Student: The target is the fibrinogen C-terminal domain-containing protein from Ridgeia piscesae.

Target sequence: MFIFLGNDYLHEITSQARYTLRVDLTAFNGTKRFAVYSTFAVADESAKYRLSVSGYHGTAGDSMRYTNGMVFSTKDRDNDHWSTVHCAVAHTGAWWFRLCSEAFLNGVYQHGVKPVATKGIHWIHFSGYHISLQKSEMKIRPT

Starting minibinder: MKIELLEKSDTVEIYKLTDEDKDIYVIFLRSKDGEIRLVVLLQPSEDPGWIKIKIFDYEQLLQ

Predicted structure:
């Protein structure tokens, strides 16, 4: 558990080196796949909550690699790498966008094939960009 | 359900929600210019040793 009660625990957690991320994905046909990253960290405010995610193993394919090193974007702040597209607005959700993403788990739920390509959740190396997932879950633990 | 404020500053606000022996942490993060707003939820998971995490836009709570 990386969050403890009180200010000292938050400071300790934000200064700690390593957490492991696990992502569990379920497709609409019932297929389940996972990804584990031995490094998962979100930087503090001064670094615009930059994501560090690396050390992949799993069955889903490494769709978070594209997102590694990006800073957080919201509908009110476009920090992505696409000067003519506001990814957080286009995808209706906040994320560490680039051009925009190969993995996006904060999207609006869509059933199956995405009727609007920018809506839904995706993990490209599992089910491609155009087929939304039924379920996703992110979990962490100390490395 | 109990709600406890653990921390409040210009950029961080943390609540602990306790229900039926389960602790849920709600962490509000705000950049100094106010343009980046995050909510981090930490919840017990069904998998021992793992903590469920969600990170999303604060404005999704205002609808």
């Amino acid at each position: 558990m990386f969050i403890f009660l009180g200010n000292d625990y938050l400071h300790e957690i934000t200064s700690q080196a390593r957490y492991t991320l696990r992502v569990d994905l379920t497709a609409f046909n019932g297929t389940k796949r996972f990804a584990v990253y031995s490094t998962f960290a979100v930087a503090d405010e001064s670094a615009k909550y930059r994501l560090s995610v690396s050390g992949y193993h799993g069955t889903a394919g490494d769709s978070m690699r594209y997102t590694n090193g990006m800073v957080f974007s919201t509908k009110d702040r476009d920090n992505d790498h696409w000067s003519t597209v506001h990814c957080a607005v286009a995808h209706t959700g906040a994320w560490w966008f680039r051009l925009c993403s190969e993995a996006f788990l904060n999207g609006v739920y869509q059933h199956g094939v995405k009727p609007v390509a920018t809506k839904g959740i995706h993990w490209i190396h599992f089910s491609g960009y155009h087929i939304s997932l039924q379920k996703s879950e992110m979990k962490i633990r100390p490395t | 359900m109990k709600i406890e404020l653990l921390e409040k500053s210009d950029t961080v606000e943390i609540y602990k929600l306790t229900d039926e022996d389960k602790d849920i942490y709600v962490i509000f993060l705000r950049s100094k210019d106010g343009e980046i707003r995050l909510v981090v939820l930490l919840q017990p998971s069904e998998d021992p040793g793992w903590i469920k995490i969600k990170i999303f836009d604060y404005e999704q709570l205002l609808q």

Tutor: All structures and binding changes here come from computer predictions and their scoring, with nothing measured in a lab.

Student: Round 1 makes Leu38Asn and Ile55Leu in the binder. Leu38 rests against the target's Tyr49 and Phe72, while Ile55 meets its Phe72 and Trp96 and makes a backbone hydrogen bond to its Asn106. What happens?

Tutor: The modelled interaction gets much weaker, and the binder cannot be placed reliably. Polar asparagine probably suits that aromatic patch poorly, though either mutation could be responsible. The starting design remains our template.

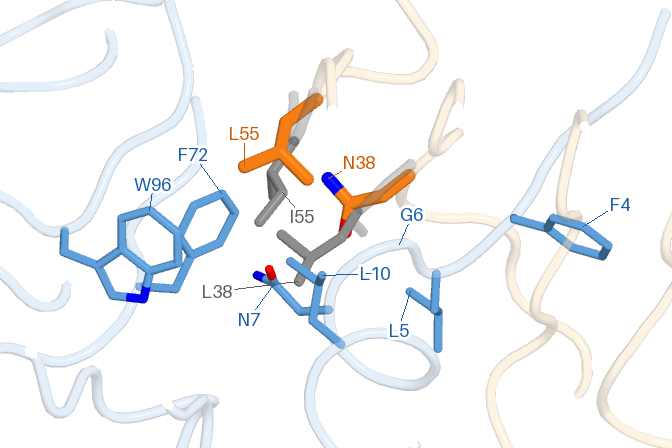
Leu38Asn and Ile55Leu, with old side chains gray, new ones orange and target residues, including Phe72 and Trp96, blue. These views use one predicted model apiece and draw its polar contacts as dashes; some don't hold up in repeat predictions, and the text doesn't count them.

Student: Round 2 is Glu35Arg, in a loop. The glutamate forms a salt bridge with target Arg77 and a backbone hydrogen bond to Thr74.

Tutor: This is expected to help, and it becomes the template. Arg35 trades those contacts for a salt bridge with target Asp76, suggesting that the acidic residue is the better partner for this loop.

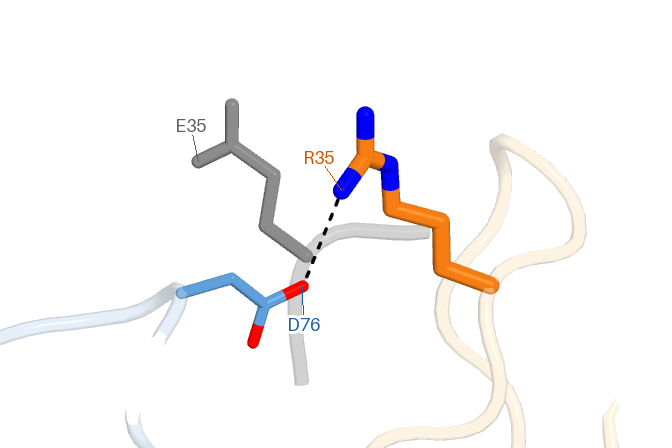
Glu35Arg and target Asp76, with the old binder laid onto the new pose.

Student: Round 3 tries Glu7Gln, on the first strand, where the template's glutamate has no consistent target contact.

Tutor: The prediction hardly moves, so the template stays. Glutamine finds no steady partner either, which may be why the charge matters little.

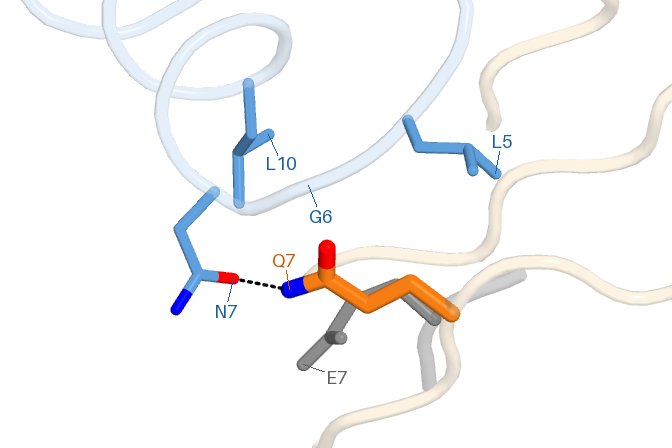
Glu7Gln with target Leu5, Gly6, Asn7 and Leu10.

Student: Round 4 pairs Glu7Gln with Arg30Lys. Arg30, on the third strand, only grazes target Glu45 and Tyr49.

Tutor: The pair is computed to be neutral and is not kept. Lysine preserves both the positive charge and the marginal contact.

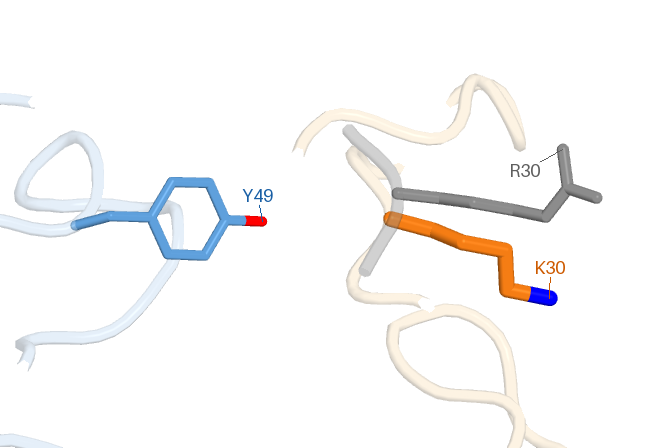
Arg30Lys with target Tyr49.

Student: What about Arg30Ser with Leu38Tyr in round 5, changing that marginal arginine and the leucine on the aromatic patch?

Tutor: That design is inferior by the score. Ser30 gains a backbone hydrogen bond to target Tyr49, and Tyr38 still lies against Tyr49 and Phe72. Its bulkier, more polar ring may fit less well, but the two mutations cannot be separated.

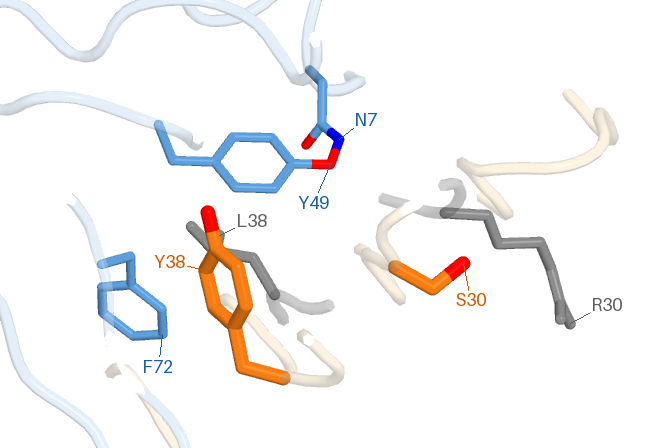
Leu38Tyr and Arg30Ser with target Asn7, Tyr49 and Phe72.

Student: Round 6 changes the same leucine alone, with Leu38Met.

Tutor: The modelled interaction is about as strong as before, and the template keeps leucine. Methionine holds target Tyr49 and Phe72 and also reaches Val42, so a flexible, nonpolar chain seems acceptable here.

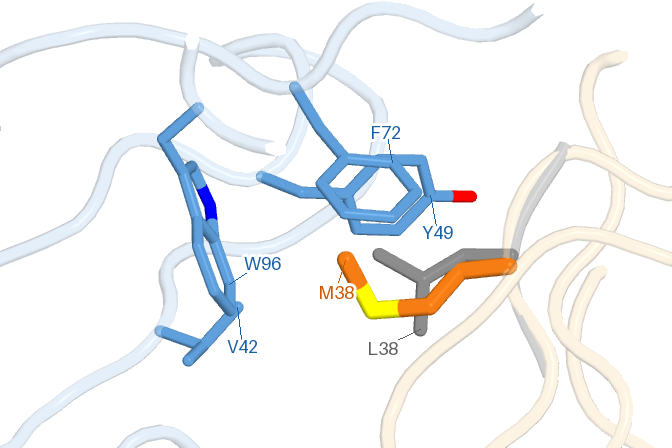
Leu38Met with target Val42, Tyr49, Phe72 and Trp96.

Student: Round 7 is Ile53Met. On the fifth strand, Ile53 pairs backbone to backbone with target Met138 and nestles against Met138, Lys139 and Ile140.

Tutor: It is computed to be unfavorable. Met53 keeps the backbone bond and touches target Phe40 in place of Lys139. Elsewhere, binder Ile14 leaves target Leu5, and binder Gln60 loses a hydrogen bond to target Asn106. Perhaps an unbranched side chain seats the strand less well.

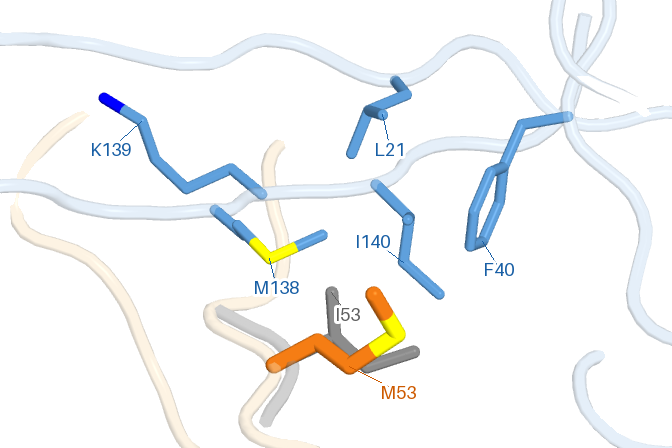
Ile53Met with target Phe40, Met138, Lys139 and Ile140.

Student: And Val40Ile in round 8? This fourth-strand valine just brushes target Met1.

Tutor: It ties with the template, which stays. Isoleucine makes no lasting target contact, so its extra carbon apparently adds little.

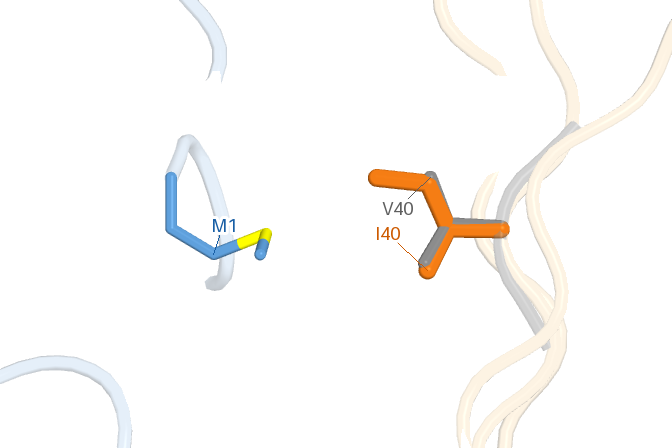
Val40Ile with target Met1.

Student: Round 9 combines Ile51Ala and Phe56Met on the fifth strand. Ile51 shares a backbone hydrogen bond with target Ile140, and Phe56 skims the target's Phe72, Ala94 and Asn106.

Tutor: The result is superior by the score, and both mutations join Arg35 in the template. Their own contacts are unchanged, but the binder shifts: its Tyr25 replaces its Ile14 against target Leu5, and its Asp57 meets target Ala94. Smaller side chains may let it settle better, though neither mutation can take the credit alone.

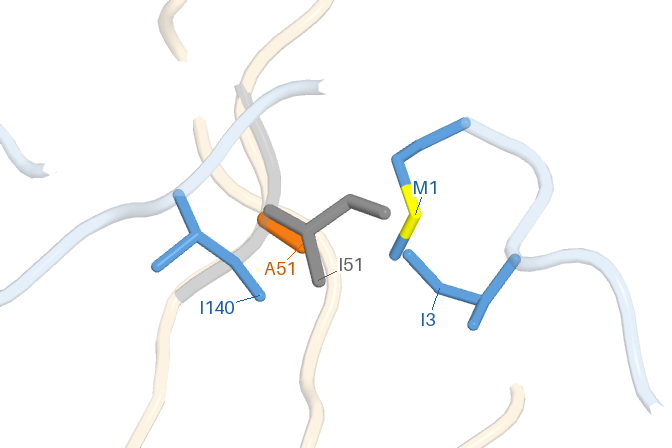
Ile51Ala with target Met1, Ile3 and Ile140.

Student: Round 10 makes Thr11Ser and Arg37Ile. Thr11, in a loop, has no steady target partner. Arg37, on the fourth strand, forms a salt bridge with target Asp76 and lies against Tyr49 and the similarly charged Arg77.

Tutor: Together they are expected to hurt. Ile37 keeps the packing but loses the salt bridge, and binder Tyr25 leaves target Leu5. The missing charge pair may contribute, although Ser11, still without a steady contact, cannot be ruled out.

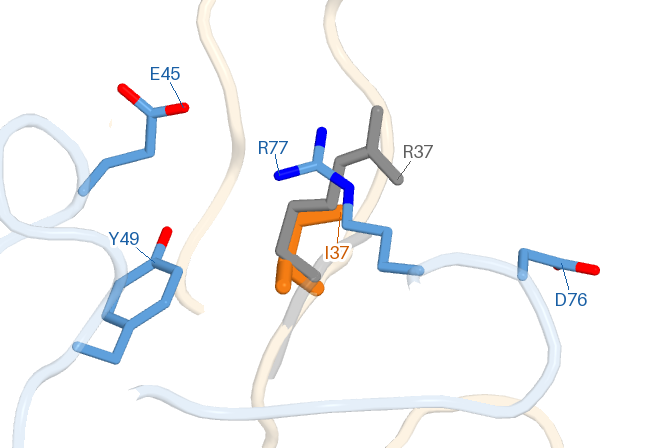
Arg37Ile with target Glu45, Tyr49, Asp76 and Arg77.

Student: Round 11 tries Arg37Tyr at that salt bridge, plus Leu42Ile on the same strand. Leu42 lightly touches target Ile3, Ile13 and Ile140.

Tutor: This is far inferior by the score. Tyr37 hydrogen-bonds to target Asn79 and the backbone of Phe72, and Ile42 meets target Leu5. However, position 37 loses its bridge and the pose moves, pulling binder Asp57 off target Thr74. The new contacts may not repay that disturbance.

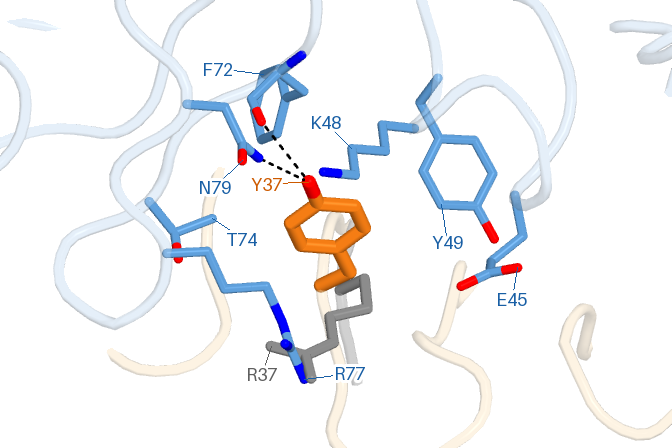
Arg37Tyr with target residues including Tyr49, Phe72, Arg77 and Asn79.

Student: Round 12 joins Ile27Asp to Ile53Met. Ile27, on the third strand, has no regular target contact, while Ile53 still lies along target Met138 to Ile140.

Tutor: The pair is computed to be strongly unfavorable, with no dependable pose. Met53 was already unfavorable alone, and a charge replacing a nonpolar strand residue might also unsettle the binder's own fold.

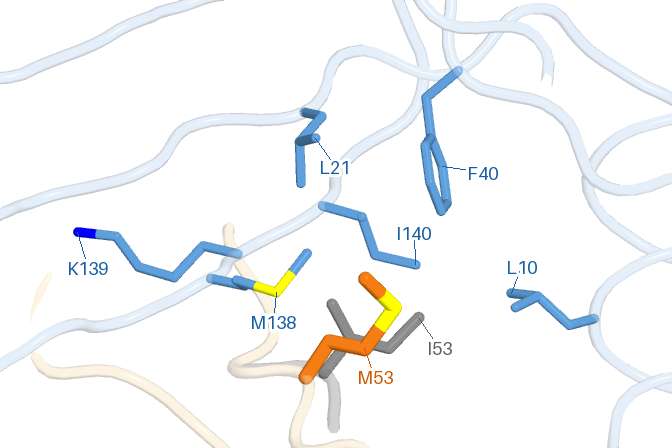
Ile53Met with target residues including Leu21, Phe40, Met138 and Ile140.

Student: Round 13 puts Arg37Ile and Leu38Met together, at the bridge to target Asp76 and the neighboring aromatic patch.

Tutor: Predicted binding is essentially unchanged, and the template stands. Ile37 again lacks the bridge, while Met38 spreads across target Val42, Tyr49, Phe72 and Trp96. That broader packing may offset the loss.

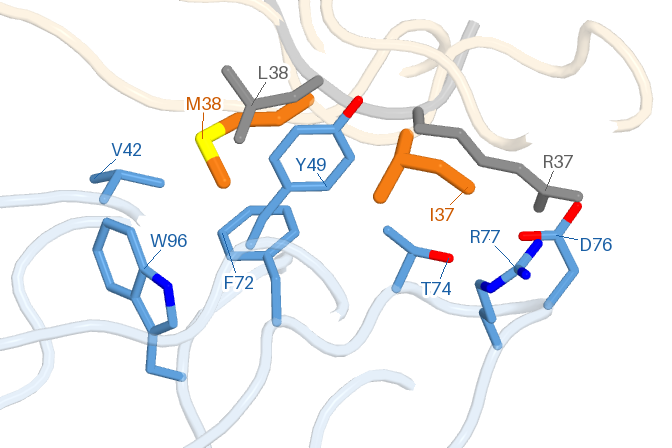
Arg37Ile and Leu38Met with target residues including Tyr49, Phe72, Asp76 and Trp96.

Student: Round 14 is Glu7Thr with Asp57Glu. Glu7 still lacks a partner, and Asp57, in a loop, sits against target Thr74 and Ala94.

Tutor: The modelled interaction becomes far weaker. Glu57 keeps those contacts and hydrogen-bonds to the backbone of target Lys75. But in the binder's helix, Glu59 loses its salt bridge to Lys75, and Gln60 loses target Gly93 and Ala94. Since Thr7 makes no steady contact, the longer side chain at 57 is the likelier cause.

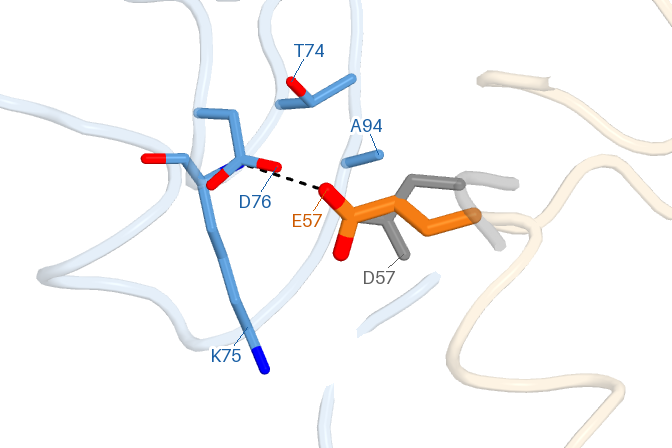
Asp57Glu with target Thr74, Lys75, Asp76 and Ala94.

Student: Round 15 brings Gln43Asn and Glu59Ser. Gln43, on the fourth strand, has no stable target contact, and Glu59 makes that bridge to target Lys75.

Tutor: They are expected to hurt a great deal. Asn43 only skims target Met1, Ser59 scarcely reaches Lys75, and binder Asp57 leaves target Ala94. Losing the salt bridge is a plausible explanation.

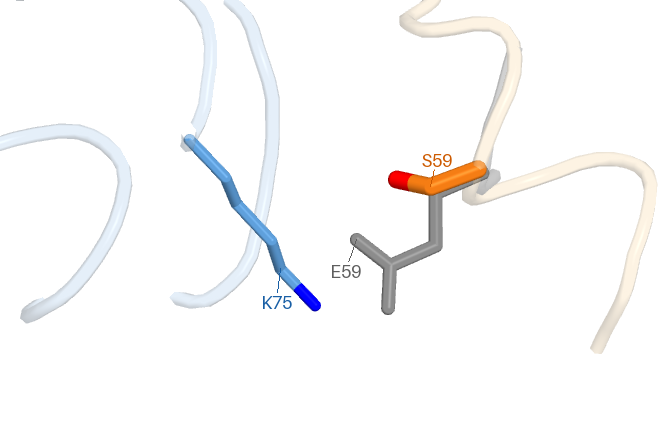
Glu59Ser with target Lys75.

Student: In round 16, Arg30Trp replaces the arginine grazing target Glu45 and Tyr49, and Glu59Gln replaces the partner of Lys75.

Tutor: The combination is computed to be very unfavorable. Trp30 makes a backbone hydrogen bond to target Tyr49, the pose shifts, and Gln59 only brushes target Lys75 and Asp76. Glutamine is about glutamate's size, which hints that charge matters at 59, although the bulky tryptophan may share the blame.

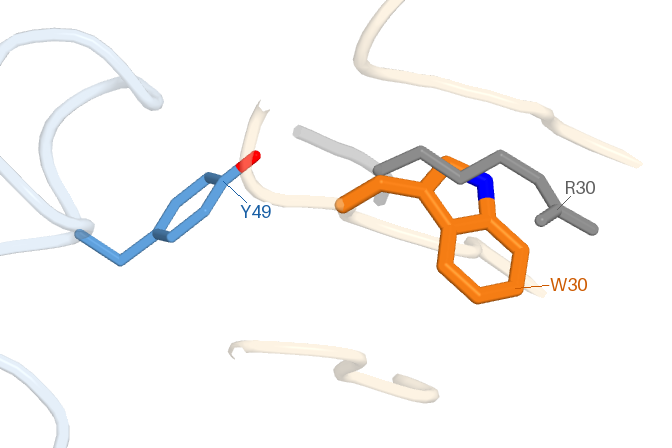
Arg30Trp with target Tyr49.

Student: Round 17 tries Glu7Gln on the current template, where Glu7 remains without a target partner.

Tutor: By the score it is level, so it is not adopted. Gln7 has no steady contact, and binder Leu42 picks up target Ile13 to no evident benefit.

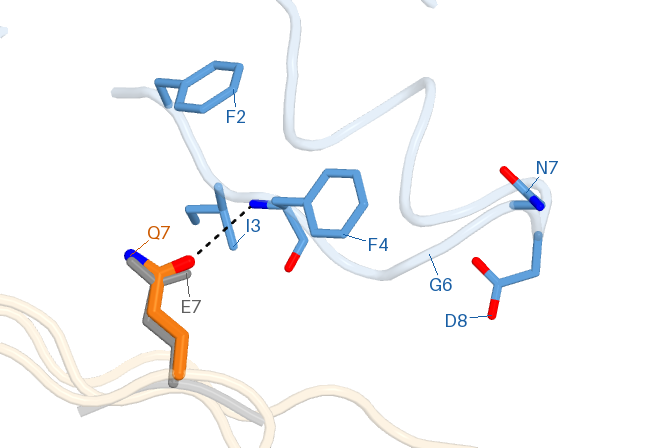
Glu7Gln with target residues including Phe4, Gly6, Asn7 and Asp8.

Student: Round 18 combines Leu38Met and Ile53Leu, changing the leucine on target Tyr49 and Phe72 and the isoleucine along target Met138 to Ile140.

Tutor: This is expected neither to help nor to hurt, and the template stays. Met38 again adds target Val42 and Trp96. Leu53 keeps its backbone bond and packing with target Met138, trading Lys139 and Ile140 for Phe40. Another branched side chain seems tolerable there, at least alongside Met38.

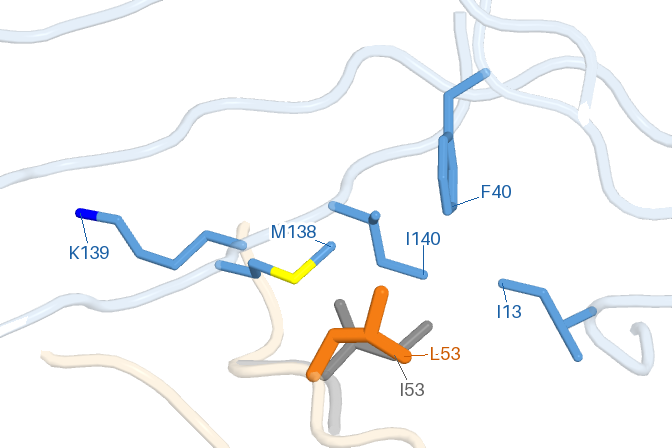
Ile53Leu with target Ile13, Phe40, Met138, Lys139 and Ile140.

Student: Round 19 is Arg37Ala alone, trimming the arginine that touches target Tyr49, Asp76 and Arg77.

Tutor: The modelled interaction gets weaker. Ala37 retains only Tyr49. Binder Ser31 and Asp33 gain polar contacts with target Arg77, but binder Arg35 also comes close to that positive charge. Alanine probably gives up too much by losing both the salt bridge and some packing.

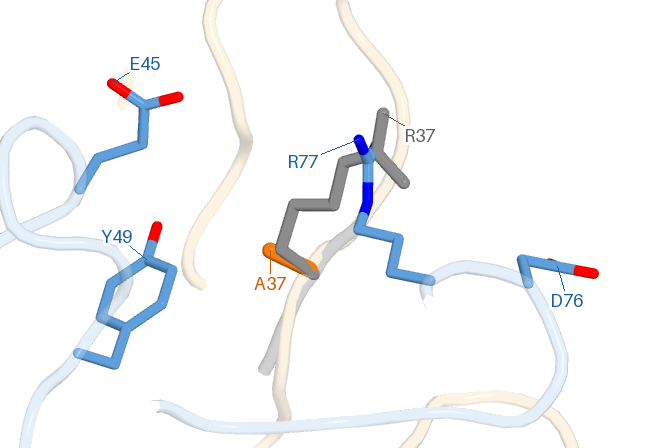
Arg37Ala with target Glu45, Tyr49, Asp76 and Arg77.

Student: Which design comes out best overall?

Tutor: The template from round 9, carrying Glu35Arg, Ile51Ala and Phe56Met. It is far superior to the start by the score, and its interface is predicted with confidence.

Final sequence: MKIELLEKSDTVEIYKLTDEDKDIYVIFLRSKDGRIRLVVLLQPSEDPGWAKIKIMDYEQLLQ

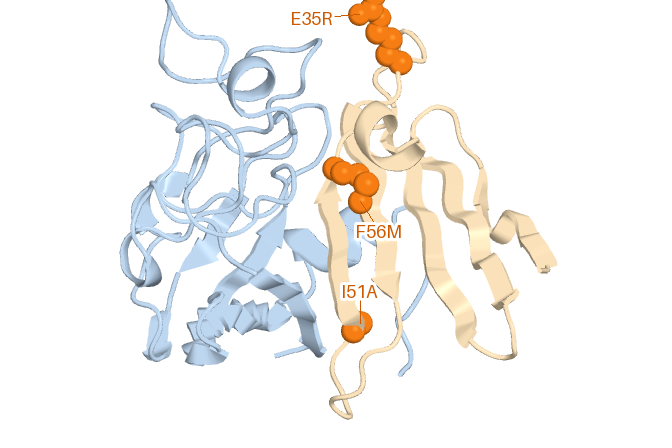
The whole final complex, with the target pale blue, the binder pale orange and side chains that differ from the start as orange spheres.

Student: So what does this target want from a binder?

Tutor: The predictions favor a strand whose backbone, at binder positions 51 and 53, pairs with target Ile140 and Met138. Alanine suffices at 51, accompanied by methionine at 56, while 53 seems to prefer a branched, nonpolar side chain. The target's aromatic patch of Tyr49, Phe72 and Trp96 is covered by leucine or methionine at 38 together with Ile55. Binder Trp50 packs broadly around target Arg22 and Arg141, and binder Asp47 and Lys52 bridge to target Lys139 and Glu137, though no round tests those three.

They also favor complementary charges around the target's Lys75 and Asp76: arginines at binder 35 and 37 for the aspartate, and glutamate at 59 for the lysine, with a short Asp57 and with Gln60 against target Gly93 and Ala94.

Single mutations argue against methionine at 53 and alanine at 37. Paired mutations argue, less cleanly, against asparagine or tyrosine at 38, tyrosine at 37, aspartate at 27, glutamate at 57 and an uncharged residue at 59. Extra contacts alone do not ensure stronger predicted binding, especially when they displace existing ones.